The starting design was an 88-residue minibinder that laid its second and third helices against a largely helical surface of its target, a phage tail assembly chaperone-like domain-containing protein from Alteromonadales. All structures and binding outcomes described here were predicted by computation, and none was measured in an experiment.

Target sequence: MESQVSDFENQMPAEQLLAESKWATVKAIRDAHLKATDWVVVKHQEVGEALPEEFVAYRQALRDIPQTFDNPDEVVWPQKPAI

Starting binder sequence: SNFMRKGKKIIRKAKIYREMARKSPLLVNYANNIIRYTNQFMQYVREIDDEESHEEILKLFQNQLSLLRIMAIRHKARMERLALSSNQ

At one end of the interface, binder Leu26, Tyr30, Leu67 and Met71 gathered around target Leu18. In the middle, binder Tyr37, Phe41, Ile57 and Phe61 covered the patch around target Thr25 and Ile29, while binder Asn29, Tyr30, Asn33 and Gln64 supplied hydrogen bonds. At the far end, binder Tyr44 and Ile48 leaned on target His33, and binder Asp50 formed a salt bridge with target Lys35. Each trial altered the best design so far, called the parent sequence, and was compared with it.

## Trial 1: Met71

Changing binder Met71 to Gly was predicted to be harmful, and Met stayed. From the third helix, the methionine had rested against target Ala14 and Leu18, whereas glycine held no lasting contact. Hydrogen bonds from binder Tyr30 and Gln64 to the target Ser21 side chain also disappeared, suggesting that removing this nonpolar cover loosened its surroundings.

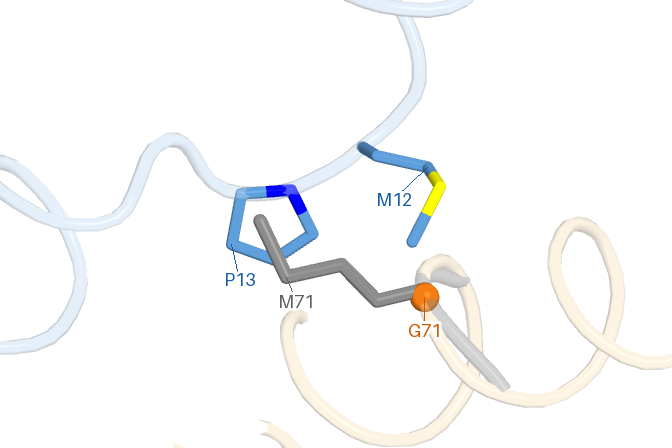
Binder Met71 to Gly, with the old binder laid onto the new pose, the old side chain gray, the new residue orange, and target Met12 and Pro13 blue. The close-ups each come from a single predicted structure, whose polar contacts are dashed; the description keeps to bonds found in a majority of the models.

## Trial 2: Glu52

Binder Glu52 to Arg left computed binding about level and was not kept. This third-helix glutamate had only grazed target Lys35, and arginine found no regular partner. So marginal a contact apparently left room for a reversal of charge.

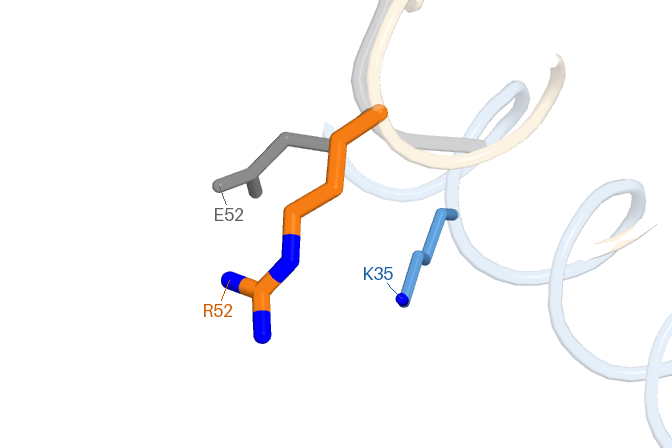
Binder Glu52 to Arg, shown with target Lys35.

## Trial 3: Glu47

Computed binding went down when binder Glu47 was changed to Asn, so the parent sequence stood. The glutamate, in the second helix, had brushed target Ala36 and Lys80, and asparagine engaged neither. Nearby packing shifted, and binder Asn29 lost its hydrogen bond to target Asp73, so the cost may have been indirect.

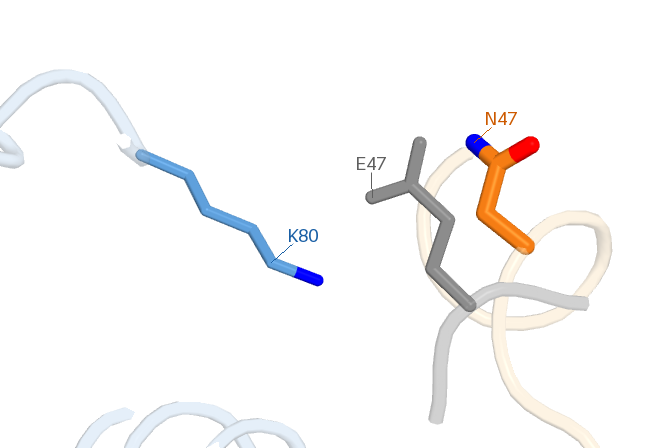
Binder Glu47 to Asn, shown with target Lys80.

## Trial 4: Tyr37

Binder Tyr37 to His was predicted to be tolerated, but brought no gain and was set aside. Tyrosine had reached from the second helix across target Thr25, Val26, Ile29 and Trp77, while the smaller ring met only Ile29. New packing of binder Phe61 against target Ile29, and of binder Ile48 against target Ala36, may have compensated.

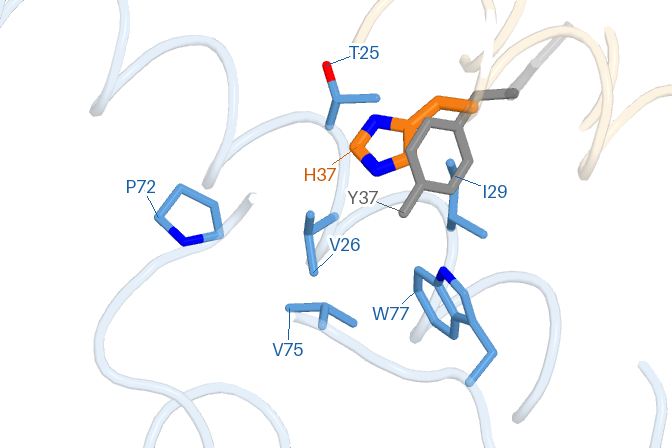
Binder Tyr37 to His, with target residues including Thr25, Val26, Ile29 and Trp77.

## Trial 5: Asn33

With binder Asn33 changed to Ser, the design ranked better and became the parent sequence. Serine preserved this second-helix position's contact with target Lys22 but gave up the hydrogen bond to target Asp73, and binder Tyr37 parted from target Trp77. These losses do not explain the gain, although a small neutral side chain may have fitted more easily beside the two charged residues.

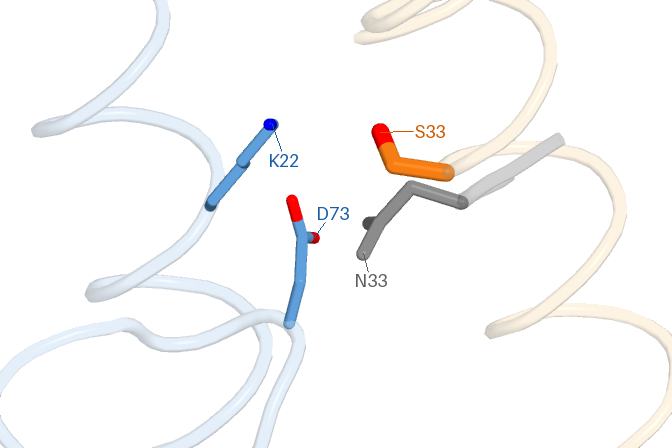
Binder Asn33 to Ser, shown with target Lys22 and Asp73.

## Trial 6: Ser53 and Arg74

Binder Ser53 to Glu and Arg74 to Trp, both in the third helix, were together predicted to be damaging and were dropped. Serine had lain just within reach of target Ala32 and Lys35. Glutamate settled against the former and made a salt bridge with the latter, but binder Glu52 lost the bridge it had formed to that lysine in the parent sequence. Neither residue at binder position 74 engaged the target consistently. The new ion pair may merely have displaced another, and the decline could not be assigned to either change.

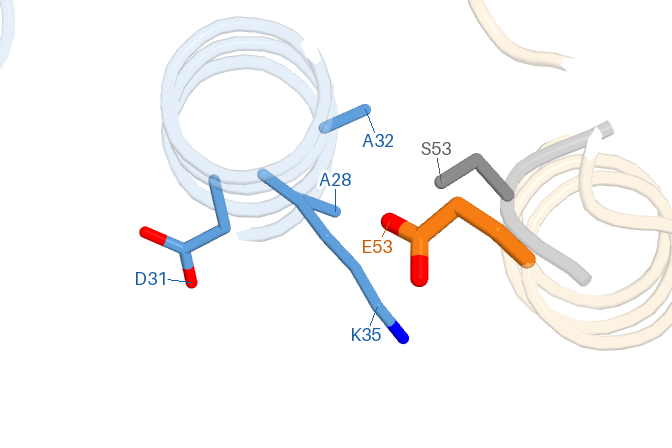
Binder Ser53 to Glu, shown with target Ala28, Asp31, Ala32 and Lys35.

## Trial 7: Asp50

Lengthening binder Asp50 to Glu made no appreciable difference to the ranking, and Asp was retained. The loop aspartate had paired with target Lys35, while glutamate, despite its identical charge, held no contact. Gains elsewhere, including a hydrogen bond from binder Ser33 to target Asp73, may have balanced the missing salt bridge and some lost packing by binder Ile48 and Ile57.

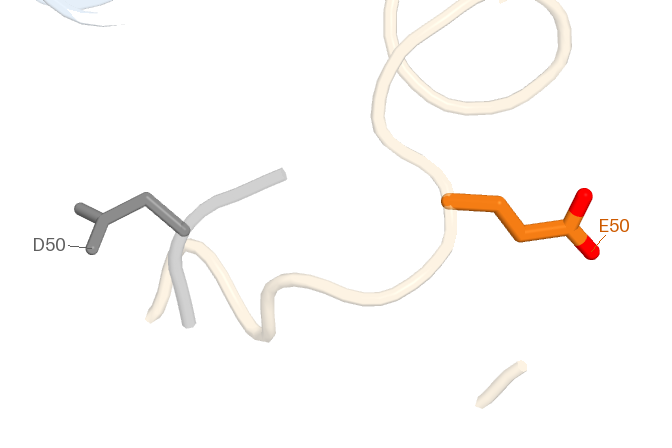
Binder Asp50 to Glu, with the old binder laid onto the new pose and no target residue near enough to draw.

## Trial 8: Met71

Binder Met71 to Phe was predicted to be harmless, though no improvement, and was not adopted. The ring maintained methionine's contacts with target Ala14 and Leu18 and extended to Leu17. Taken with the glycine result, this suggested that the patch favored a sizeable nonpolar partner and that methionine already sufficed.

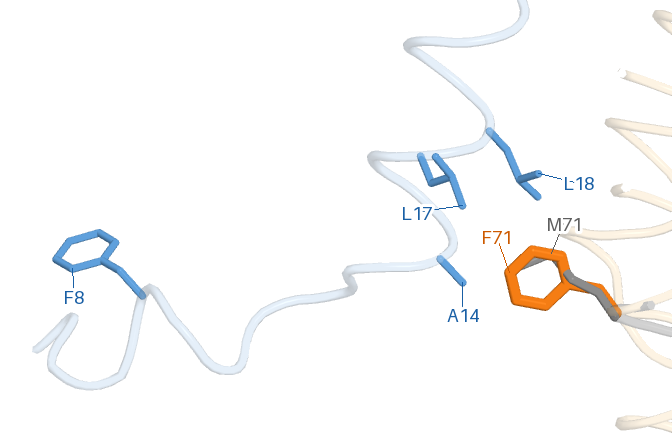
Binder Met71 to Phe, shown with target Phe8, Ala14, Leu17 and Leu18.

## Trial 9: Glu47

A variant changing binder Glu47 to Ser ranked alongside the parent sequence, which remained in place. Serine skimmed target Ala36 and Lys80 just as glutamate had. A negative charge therefore seemed unnecessary here, and its loss was unlikely to account for the earlier result with asparagine.

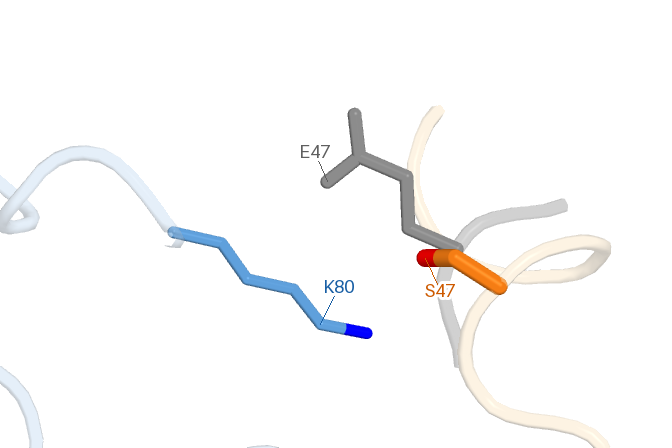
Binder Glu47 to Ser, shown with target Lys80.

## Trial 10: Ile48

Computed binding held steady after binder Ile48 was changed to Gln, and the change went no further. The loop isoleucine had nestled against target Ala32, His33 and Ala36. Glutamine instead lay against target Lys80 and hydrogen-bonded to it, while binder Asp50 lost its salt bridge to target Lys35. This edge of the interface apparently accepted either arrangement.

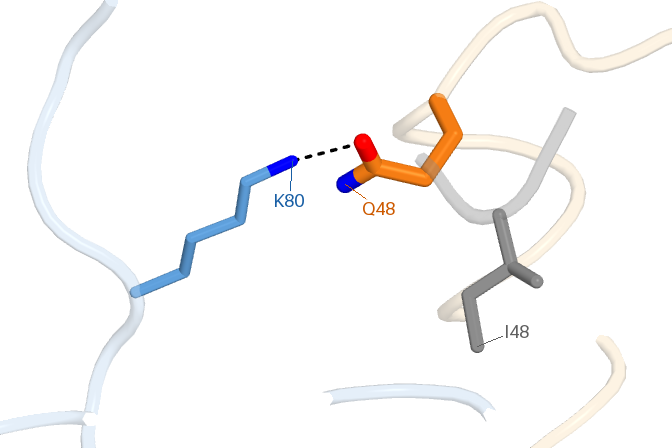
Binder Ile48 to Gln, shown with target Lys80 and the old binder laid onto the new pose.

## Trial 11: Ser33 and Met71

The variant combining binder Ser33 to Asp with Met71 to Val was predicted to bind far more weakly and was discarded. Serine had touched target Lys22, and methionine target Ala14 and Leu18, but the new binder could not be placed reliably enough to read its contacts. Aspartate may have been repelled by target Asp73, and valine may have been too short for the nonpolar patch. Neither change was tested alone.

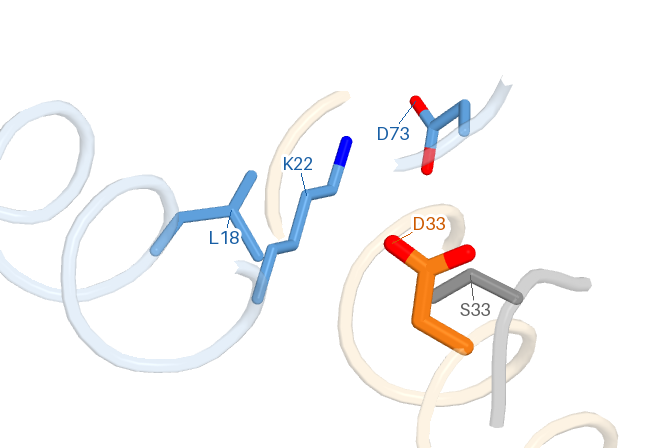
Binder Ser33 to Asp, shown with target Leu18, Lys22 and Asp73.

## Trial 12: Arg74

Binder Arg74 to Met was predicted to be neutral and was not carried forward. Neither side chain had a lasting hold on the target, which probably explains why removing the charge mattered so little.

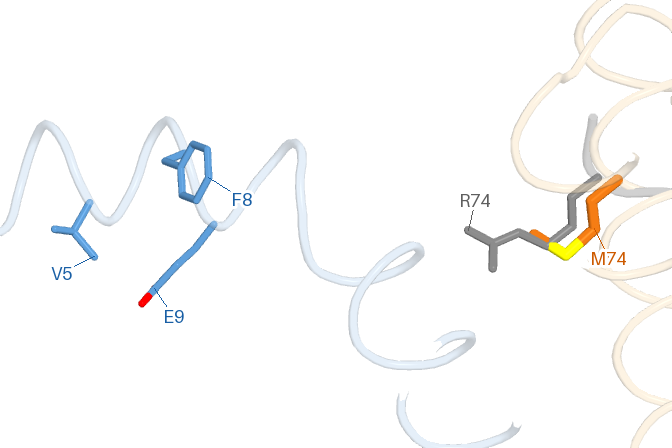
Binder Arg74 to Met, shown with target Val5, Phe8 and Glu9.

## Trial 13: Arg78

Changing binder Arg78 to Asp left the ranking much as it was, and Arg stayed. The position lay a turn farther along the third helix and made no regular target contact with either charge, so it appeared to be outside the working interface.

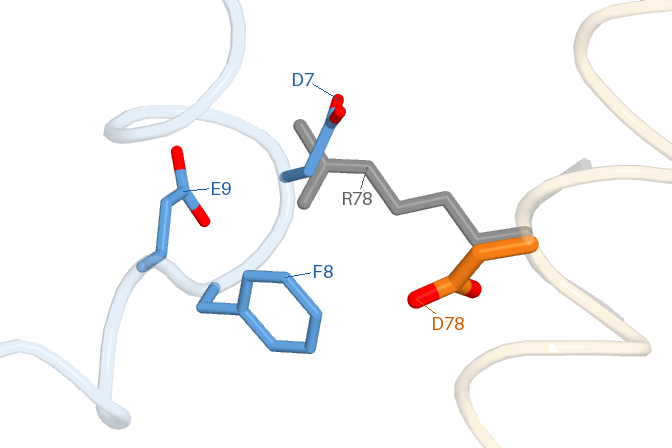
Binder Arg78 to Asp, shown with target Asp7, Phe8 and Glu9.

## Trial 14: Arg74

With binder Arg74 changed to Lys, computed binding was essentially unaltered, and the parent sequence was kept. Lysine conserved the positive charge and, like arginine and methionine, found no stable partner on the target.

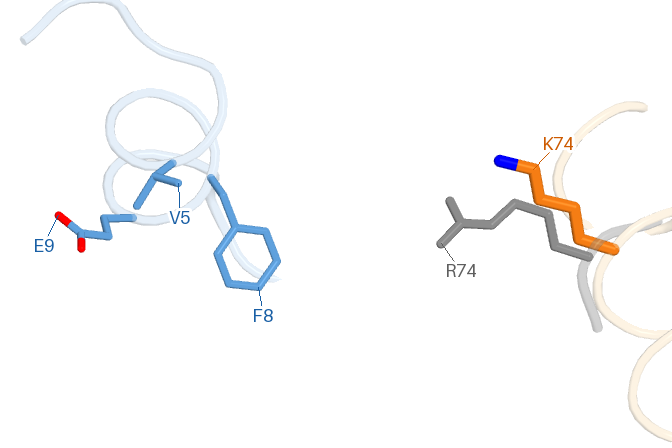
Binder Arg74 to Lys, shown with target Val5, Phe8 and Glu9.

## Trial 15: Glu56 and Leu60

Binder Glu56 to Arg and Leu60 to Ala were jointly predicted to be advantageous, and both entered the parent sequence. In the third helix, leucine had made only glancing contact with target Ala24, Thr25 and Ala28, whereas alanine sat against Thr25. Arginine lightly reached target Ala28, where glutamate had held no contact. The small, helix-favoring alanine may have allowed a closer fit, but the contributions of the two changes could not be separated.

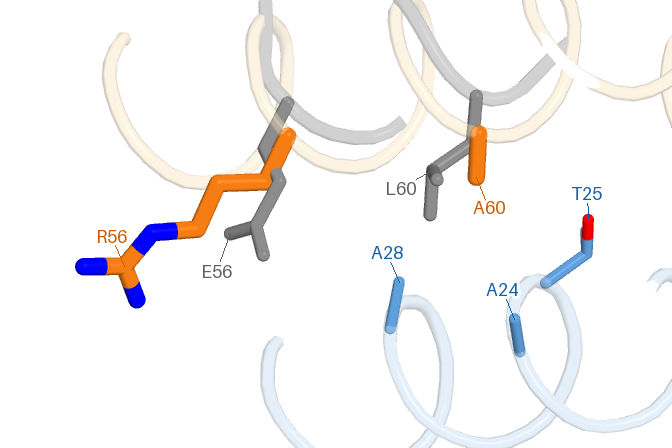
Binder Leu60 to Ala and Glu56 to Arg, shown with target Ala24, Thr25 and Ala28.

## Trial 16: Phe61

Binder Phe61 to Leu sent computed binding up and was kept. Both side chains met target Thr25 from the third helix, so the visible differences lay elsewhere. Binder Tyr37 gained contact with target Lys22 and Thr25, and binder Tyr44 hydrogen-bonded to the backbone of target Ala32. Meanwhile, binder Ser33 released target Asp73, and binder Ile48 left target Ala32. The smaller leucine may have preserved the nonpolar contact while giving the second helix room to settle.

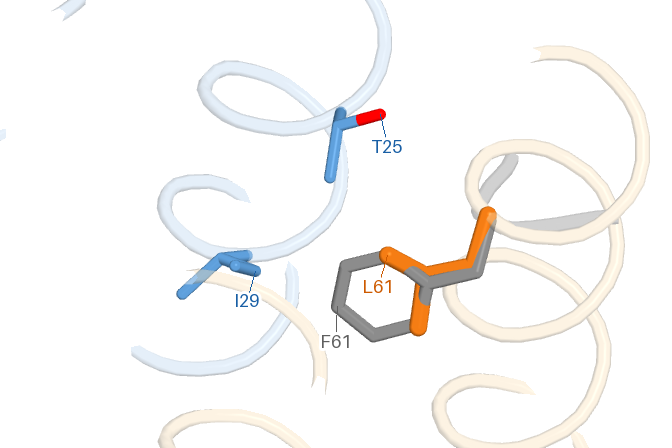
Binder Phe61 to Leu, shown with target Thr25 and Ile29.

## The resulting design

The best design came from trial 16 and ranked far better than the start, with a confidently predicted interface. It carried the binder changes Asn33 to Ser, Glu56 to Arg, Leu60 to Ala and Phe61 to Leu.

Final binder sequence: SNFMRKGKKIIRKAKIYREMARKSPLLVNYANSIIRYTNQFMQYVREIDDEESHERILKALQNQLSLLRIMAIRHKARMERLALSSNQ

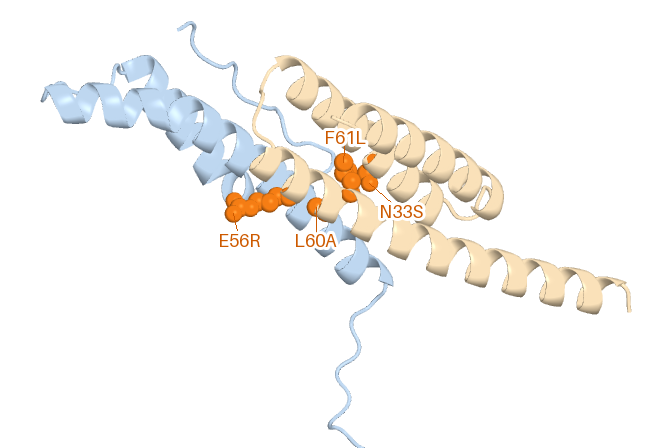
The whole final complex, with the target pale blue, the binder pale orange and the side chains that differ from the start as orange spheres.

The predictions favored a binder that ran nonpolar side chains along the target's helical face. Binder Leu26, Tyr30, Leu67 and Met71 surrounded target Leu18, with Met or Phe serving about equally at position 71. Binder Tyr37, Ile57, Ala60 and Leu61 covered the stretch from target Thr25 to Ile29. Less bulk seemed preferable on the third helix there: Leu outranked Phe at binder position 61, and Ala60 was favored in company with Arg56. Opposite target Lys22, small neutral Ser was the preferred residue at binder position 33.

Polar contacts flanked this core. Binder Asn29, Tyr30, Tyr44 and Gln64 made hydrogen bonds, binder Arg36 paired with target Asp73, and binder Asp50 and Glu52 paired with target Lys35. Of these, only the two acids were varied, and each could be replaced singly without predicted cost. Single changes at binder positions 48, 74 and 78 likewise made little difference. The predictions argued against Gly at binder position 71, Asn at 47, Glu53 combined with Trp74 and, most strongly, Asp33 combined with Val71.